Target, a DUF1318 domain-containing protein from Robiginitomaculum sp.: MMKLATKFTSAVLALSLSVGGFALSASYASVAMAQTTSSKAIVDQAKTDNLVGERIDGYLALVNANAPAHVQAAVNEINIRRKSVYTKLARSGGTEVAVIARLSGEKLIAKAAPSTKIMGDDGVWRTR

Starting design, a 76-residue minibinder: SAEERARAMKEVIIEMIKSIDEVMGMDREEMEAWLKRKLRELLKKYGVKGVSKEKFNRMISELMELAQIIREAANN

Predicted complex (target, then binder):
Amino acid sequence: MMKLATKFTSAVLALSLSVGGFALSASYASVAMAQTTSSKAIVDQAKTDNLVGERIDGYLALVNANAPAHVQAAVNEINIRRKSVYTKLARSGGTEVAVIARLSGEKLIAKAAPSTKIMGDDGVWRTR
Amino acid sequence: SAEERARAMKEVIIEMIKSIDEVMGMDREEMEAWLKRKLRELLKKYGVKGVSKEKFNRMISELMELAQIIREAANN
Repeated sequence: MMKLATKFTSAVLALSLSVGGFALSASYASVAMAQTTSSKAIVDQAKTDNLVGERIDGYLALVNANAPAHVQAAVNEINIRRKSVYTKLARSGGTEVAVIARLSGEKLIAKAAPSTKIMGDDGVWRTR
Repeated sequence: SAEERARAMKEVIIEMIKSIDEVMGMDREEMEAWLKRKLRELLKKYGVKGVSKEKFNRMISELMELAQIIREAANN
């Protein structure tokens, strides 16, 4: 006869009260890291599917406007994080965000997988 | 001067981005050594004199923080 795995969950709940403060702090950090990883995984798959590409200005863009909503959300999240990084580097280096973003975009395109959609200065998507 | 130190910092940051593949493979001690080497080279290049050990170490601490930000961003 089949064994049910549901009996194990009751014991775990009994322990949560004694370490709630530490567990909550760890949970918040774990959720933030997991959310970032999920968006990267979505974007990596979307690049493979030619739904998302790398622009030379340092940001992701949708190749096709019909991309699923969760792909659009992942692109937006990654671009917000990229802009935050570029801004901090630009401030620390005494230069413009666009200069850092462009340099990063050139590197990201150079590292891209051969099938990745890329957009140069002319605004045209190409496969490389 | 402060301007020349800022120019050196800018160029170390640019070099980290250009060398991201190499930087991603470094542990903390390797990163610190790499940054110290690059900063010394650029301070020499721009003729920066009289940088105290304390100021040099503060510049390295800032670059180490930026390197962590770059590494976290590259894993996104």

The site was largely helical, with a hydrophobic stretch formed by the target's Val85, Leu89, Ile100 and Leu103. The binder covered it with Ile13, Ile14 and Ile17 from helix 1 and Leu66, Ile69, Ile70 and Ala73 from helix 3. At the edges, binder Lys10 lay against the target's Gly93 and Thr95, and binder Asp21 formed a salt bridge with target Lys111.

All structures and outcomes here were computed, and nothing was measured in a lab. Each round changed the binder, starting from the best design so far.

## Round 1: position 10

Given the change of lysine 10 to alanine, the variant was expected to fall far short of the starting design in binding. It could not be placed reliably on the target. Alanine probably lacked the reach that let lysine lie against the target's Gly93 and Thr95. The change was dropped.

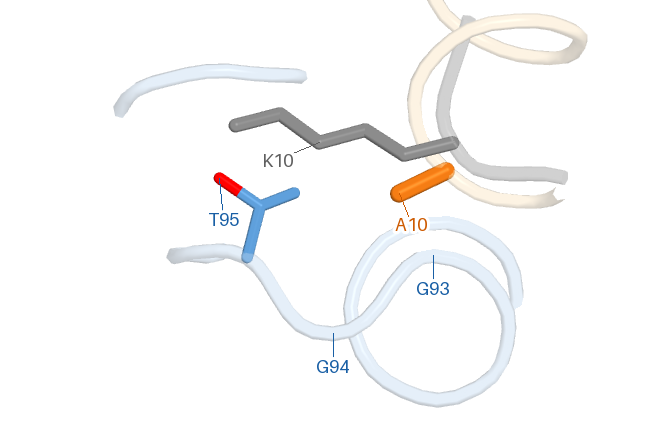
Lysine 10 to alanine near Gly93, Gly94 and Thr95, with the old side chain gray, the new one orange and target residues blue. These views use one predicted model apiece and draw its polar contacts as dashes; some don't hold up in repeat predictions, and the text doesn't count them.

## Round 2: position 76

I'd call asparagine 76 to leucine a big winner for predicted binding. At the binder's C-terminus, asparagine had only grazed the target's Lys40, Ile78 and Arg81. Leucine packed against target Ile78, Arg81 and Arg82, with a backbone hydrogen bond to Arg82, while binder Asn75 gained one to target Lys40. A nonpolar side chain plausibly suited the isoleucine and the arginines' hydrocarbon stems. This became the best design so far.

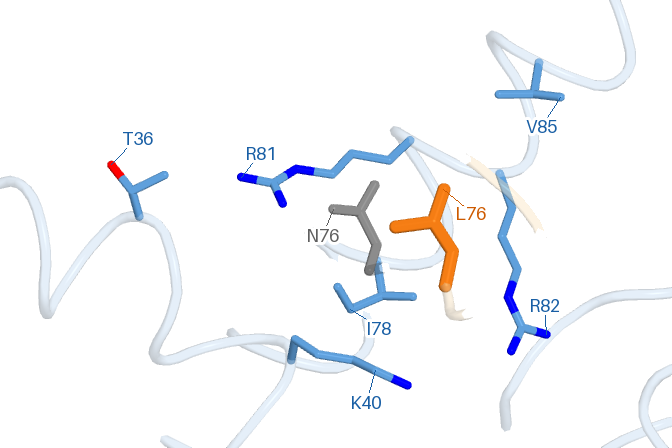
Asparagine 76 to leucine near target Lys40, Ile78, Arg81 and Arg82.

## Round 3: position 17

Owing to the change of isoleucine 17 to glutamine, the complex was predicted to weaken sharply. Glutamine kept isoleucine's contacts with the target's Ile100 and Leu103 and added a hydrogen bond to Ser104. That bond likely failed to repay the cost of burying an amide among hydrophobic residues. Ile17 stayed.

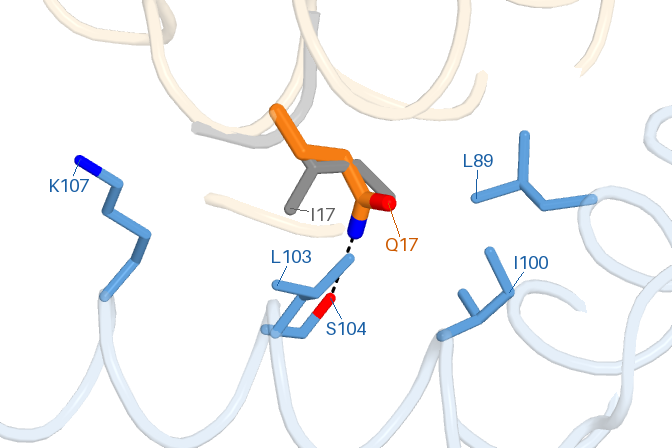
Isoleucine 17 to glutamine near target Ile100, Leu103 and Ser104.

## Round 4: positions 17, 18, 75 and 76

After changing isoleucine 17 to tyrosine, lysine 18 to serine, asparagine 75 to tyrosine and leucine 76 to valine, the binder was expected to hold on far more loosely. No dependable complex emerged. Tyrosine may have crowded the target's Ile100 and Leu103, but no change was isolated, and none was kept.

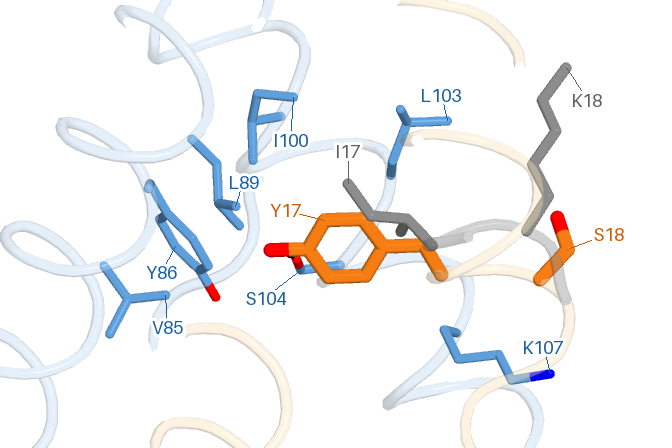
Isoleucine 17 to tyrosine and lysine 18 to serine near target Ile100, Leu103 and Lys107.

## Round 5: position 62

With glutamate 62 changed to glutamine, predicted binding was maintained. Glutamate had just brushed the target's Ser92, and glutamine made no lasting contact, so this helix 3 charge seemed to matter little. The change was not adopted.

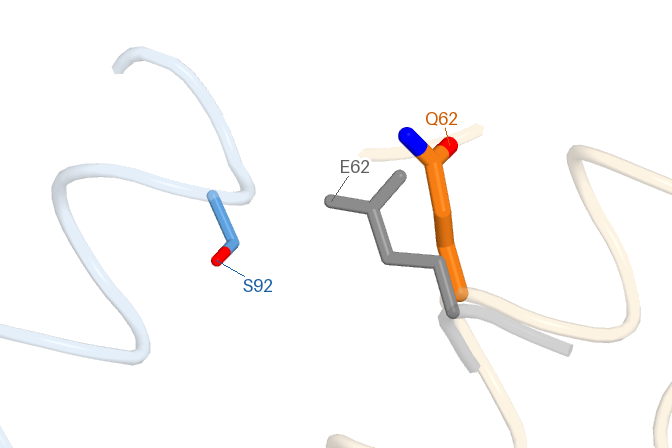
Glutamate 62 to glutamine near target Ser92.

## Round 6: position 18

The model suggested that lysine 18 to methionine left affinity about where it was. Both residues made a backbone hydrogen bond with the target's Lys107, which apparently did not need the binder's charged side chain. Lys18 remained.

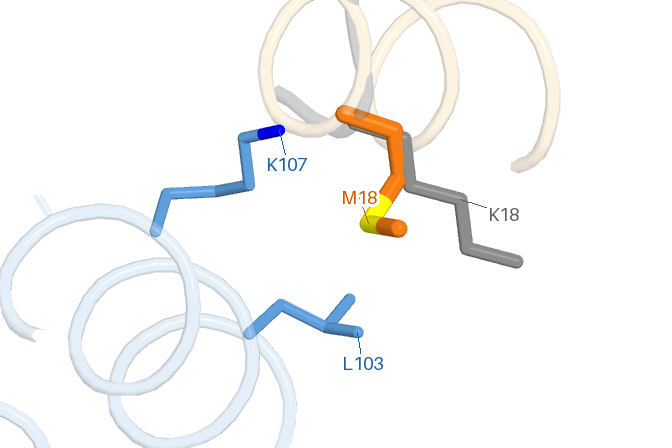
Lysine 18 to methionine near target Leu103 and Lys107.

## Round 7: position 66

Given the change of leucine 66 to isoleucine, the variant was expected to bind far less well than the best design so far. Leucine had packed against the target's Leu89 and Ser92, whereas isoleucine kept only Ser92. Binder Ile69 shifted from target Val85 to Leu89, which binder Ile13 no longer touched. With hydrophobicity nearly unchanged, shape was the likely cause. Leu66 stayed.

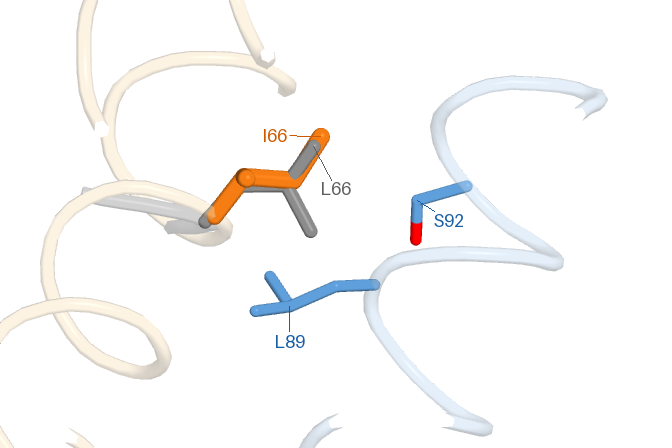
Leucine 66 to isoleucine near target Leu89 and Ser92, with the old binder laid onto the new pose.

## Round 8: positions 13, 66, 69 and 70

I'd call the combination of isoleucine 13 to arginine, leucine 66 to methionine, isoleucine 69 to methionine and isoleucine 70 to valine a heavy loser for predicted binding. The original residues had covered the target's Val85, Leu89 and Ser92, and the variant found no convincing placement. Burying arginine's charge was one possible cause among several. The set was discarded.

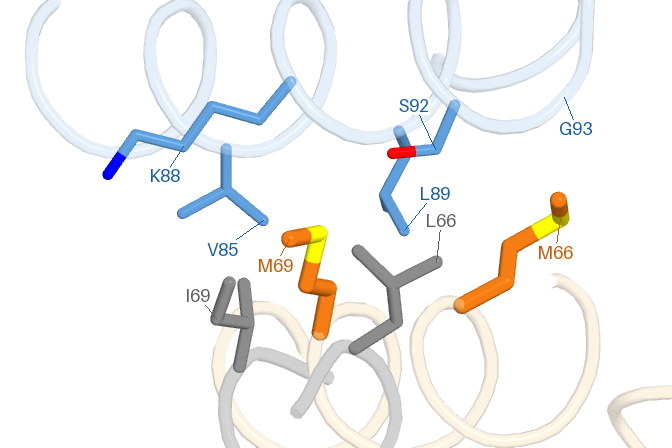
Leucine 66 and isoleucine 69, each changed to methionine, near target Val85, Lys88, Leu89 and Ser92.

## Round 9: positions 10, 17, 22 and 76

Owing to lysine 10 to arginine, isoleucine 17 to valine, glutamate 22 to lysine and leucine 76 to asparagine together, the modelled complex weakened. Arg10 preserved lysine's contacts, and position 22 stayed off the interface. Val17 traded the target's Ile100 for Ser104, while Asn76 gave up leucine's packing and made only a backbone hydrogen bond to target Arg81. Undoing round 2 probably contributed. Nothing was kept.

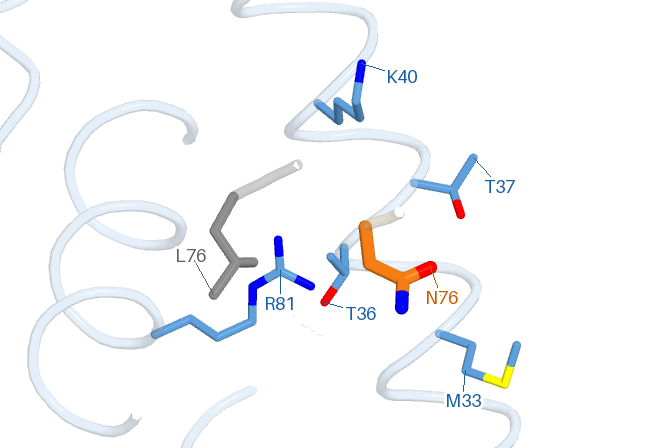
Leucine 76 to asparagine near target Thr36, Lys40 and Arg81, with the old binder laid onto the new pose.

## Round 10: position 66

After changing leucine 66 to glutamine, the binder was predicted to grip more loosely than the best design so far. Glutamine hydrogen-bonded to the target's Ser92 but lost Leu89, apparently a poor exchange. It was rejected.

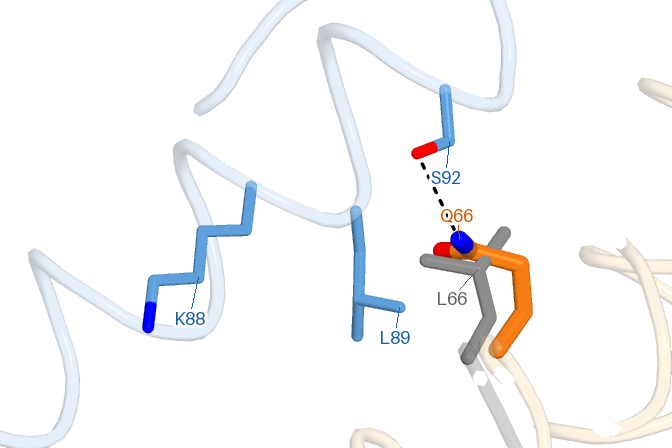
Leucine 66 to glutamine near target Lys88, Leu89 and Ser92.

## Round 11: positions 10, 13, 18 and 74

With lysine 10 to glutamine, isoleucine 13 to leucine, lysine 18 to arginine and alanine 74 to glutamine applied, predicted binding held steady. Gln10 hydrogen-bonded to the backbone of the target's Gly93 and Gly94, suggesting that reach mattered more than charge there. Leu13 still covered target Leu89, Arg18 added packing against target Leu103, and Gln74 kept a backbone hydrogen bond with target Lys111. The set was not adopted.

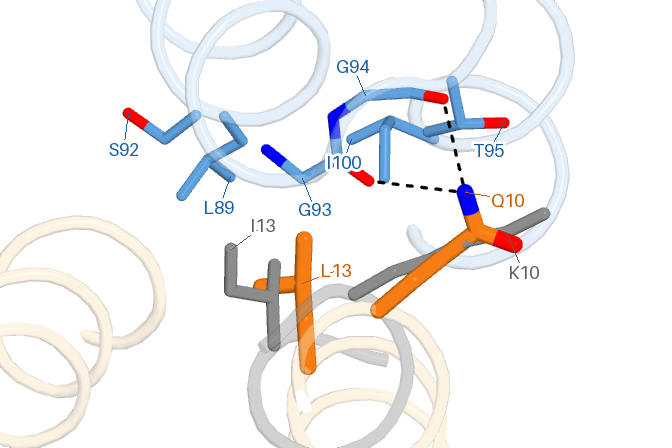
Lysine 10 to glutamine and isoleucine 13 to leucine near target Leu89, Gly93 and Gly94.

## Round 12: positions 18, 66, 75 and 76

The model suggested that lysine 18 to arginine, leucine 66 to valine, asparagine 75 to aspartate and leucine 76 to lysine left affinity far lower. Arg18 again reached the target's Leu103, but Val66 scarcely met Leu89, and Asp75 lost the hydrogen bond to target Lys40. Lys76 left the patch at target Ile78, perhaps repelled by the arginines there. The causes could not be separated, and the set was dropped.

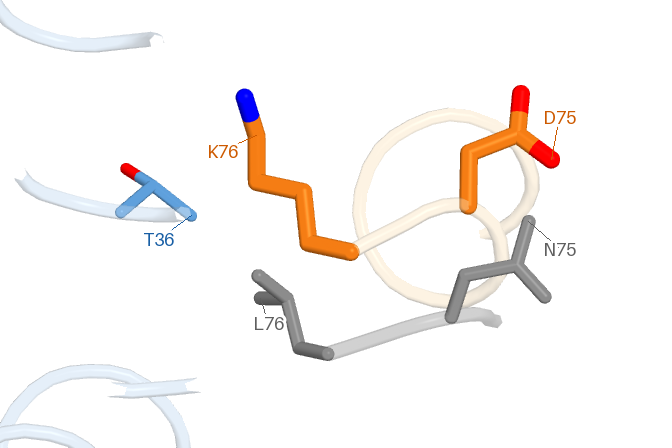
Leucine 76 to lysine and asparagine 75 to aspartate near target Thr36, with the old binder laid onto the new pose.

## Round 13: positions 10, 14, 66 and 76

Given lysine 10 to tyrosine, isoleucine 14 to threonine, leucine 66 to methionine and leucine 76 to valine, the variant was expected to trail the best design so far in binding by a wide margin. The original residues had packed against the target's Gly93, Leu103, Leu89 and Ile78, respectively. The new placement was too uncertain to show which change hurt, and none was kept.

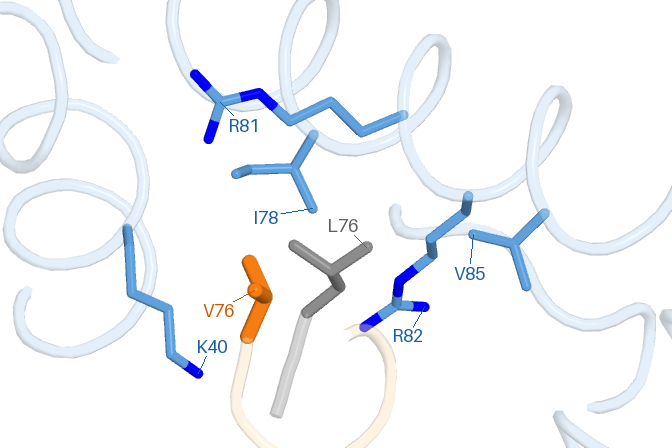
Leucine 76 to valine near target Ile78, Arg81 and Arg82, with the variant laid onto the earlier design's pose.

## Round 14: positions 62, 66, 70 and 74

I'd call glutamate 62 to glutamine, leucine 66 to aspartate, isoleucine 70 to glutamine and alanine 74 to valine jointly neutral for predicted binding. Gln62 stayed peripheral. Asp66 kept contact with the target's Leu89 and hydrogen-bonded to Ser92. Gln70 largely withdrew from target Leu89, while Val74 packed against target Lys111. Gains may have offset losses, though the contacts did not fully explain why so much polarity was tolerated. The set was not adopted.

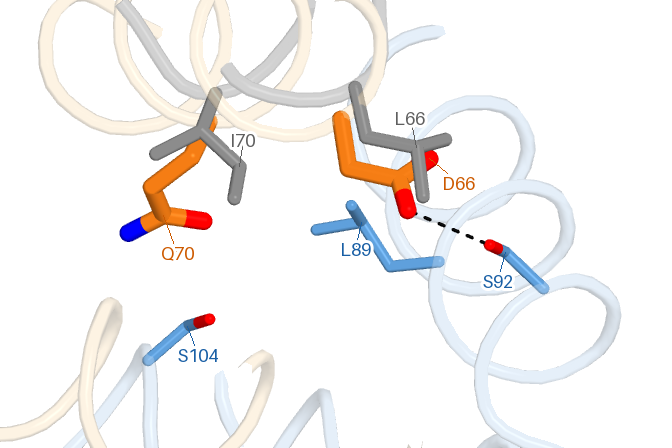
Leucine 66 to aspartate and isoleucine 70 to glutamine near target Leu89, Ser92 and Ser104.

## Round 15: position 66

Owing to the change of leucine 66 to valine, the complex was predicted to weaken. Valine made only glancing contact with the target's Leu89 and Ser92. Like isoleucine, it branches next to the backbone, which may have kept it from matching leucine's fit. Leu66 remained.

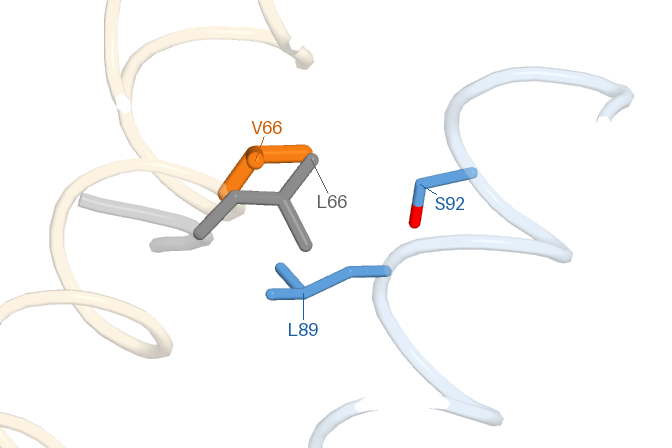
Leucine 66 to valine near target Leu89 and Ser92.

## Round 16: position 66

After changing leucine 66 to tryptophan, the binder was expected to hold on much more loosely. No trustworthy arrangement resulted, possibly because the rings were too bulky for leucine's place beside the target's Leu89 and Ser92. The change was discarded.

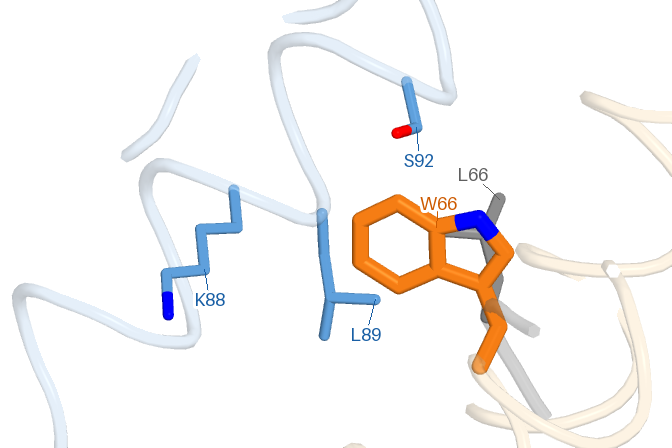
Leucine 66 to tryptophan near target Lys88, Leu89 and Ser92.

## Round 17: position 9

With methionine 9 changed to phenylalanine, predicted binding was enhanced. Methionine had made no consistent contact from helix 1, and phenylalanine only skimmed the target's Ser92, too little to explain the gain. This became the best design so far.

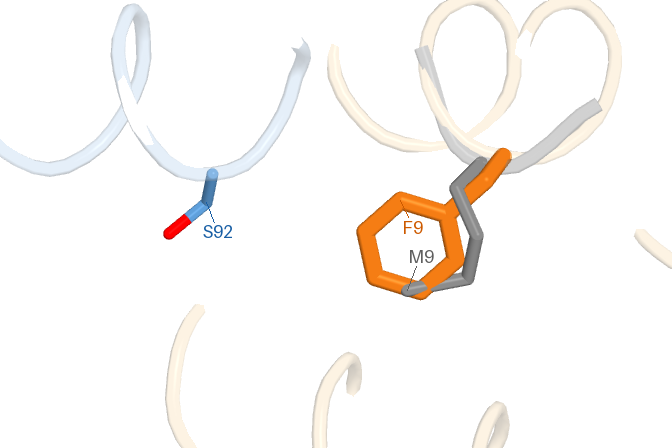
Methionine 9 to phenylalanine near target Ser92.

## Round 18: positions 69, 72, 74 and 75

The model suggested that isoleucine 69 to alanine, glutamate 72 to tyrosine, alanine 74 to phenylalanine and asparagine 75 to serine left affinity higher. Where glutamate had made no stable contact, Tyr72 packed against the target's Arg81 and Val85. Phe74 lay against target Ser104, Lys107 and Leu108, which alanine had touched lightly at most.

Ala69 still met target Val85 and Lys88, and Ser75 kept the backbone hydrogen bond to target Lys40, although Leu76 lost its own to target Arg82. The rings plausibly added buried surface, but no change was tested alone. All four were kept.

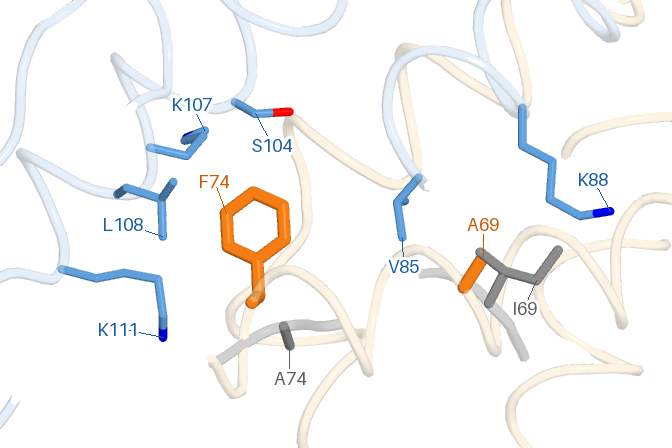
Alanine 74 to phenylalanine and isoleucine 69 to alanine near target Val85, Lys88, Ser104, Lys107 and Leu108.

## The resulting design

The best design overall carried the changes from rounds 2, 17 and 18: SAEERARAFKEVIIEMIKSIDEVMGMDREEMEAWLKRKLRELLKKYGVKGVSKEKFNRMISELMELAQAIRYAFSL

It was predicted to bind far better than the start, with a confidently modelled interface.

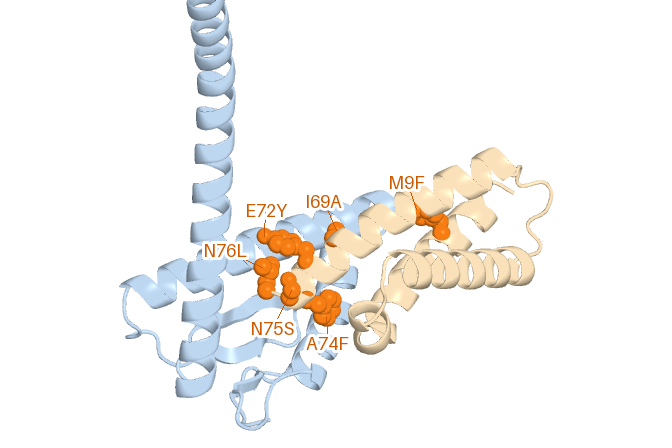
The final complex, with the target pale blue, the binder pale orange and side chains that differ from the start as orange spheres.

## What this target wants

The predictions favored a hydrophobic core, with binder Ile13, Ile14, Ile17, Leu66 and Ile70 over the target's Leu89, Ile100 and Leu103. Position 66 appeared to need a shape that reached target Leu89, as leucine did, and as aspartate did within one combination. Position 10 seemed to need a long, flexible side chain near target Gly93.

At the margins, they favored Leu76 against the target's Ile78 and Arg81, the largest single gain, and Phe9 near target Ser92. Tyr72 and Phe74 were favored as a group with Ala69 and Ser75. Binder positions 18 and 62 looked tolerant, and the salt bridge from binder Asp21 to target Lys111 persisted but went untested.

They argued against alanine at binder position 10, glutamine at 17, and isoleucine, valine, glutamine or tryptophan at 66, as well as a return to asparagine at 76. In single changes, a new hydrogen bond to a target serine did not make up for replacing a hydrophobic core residue.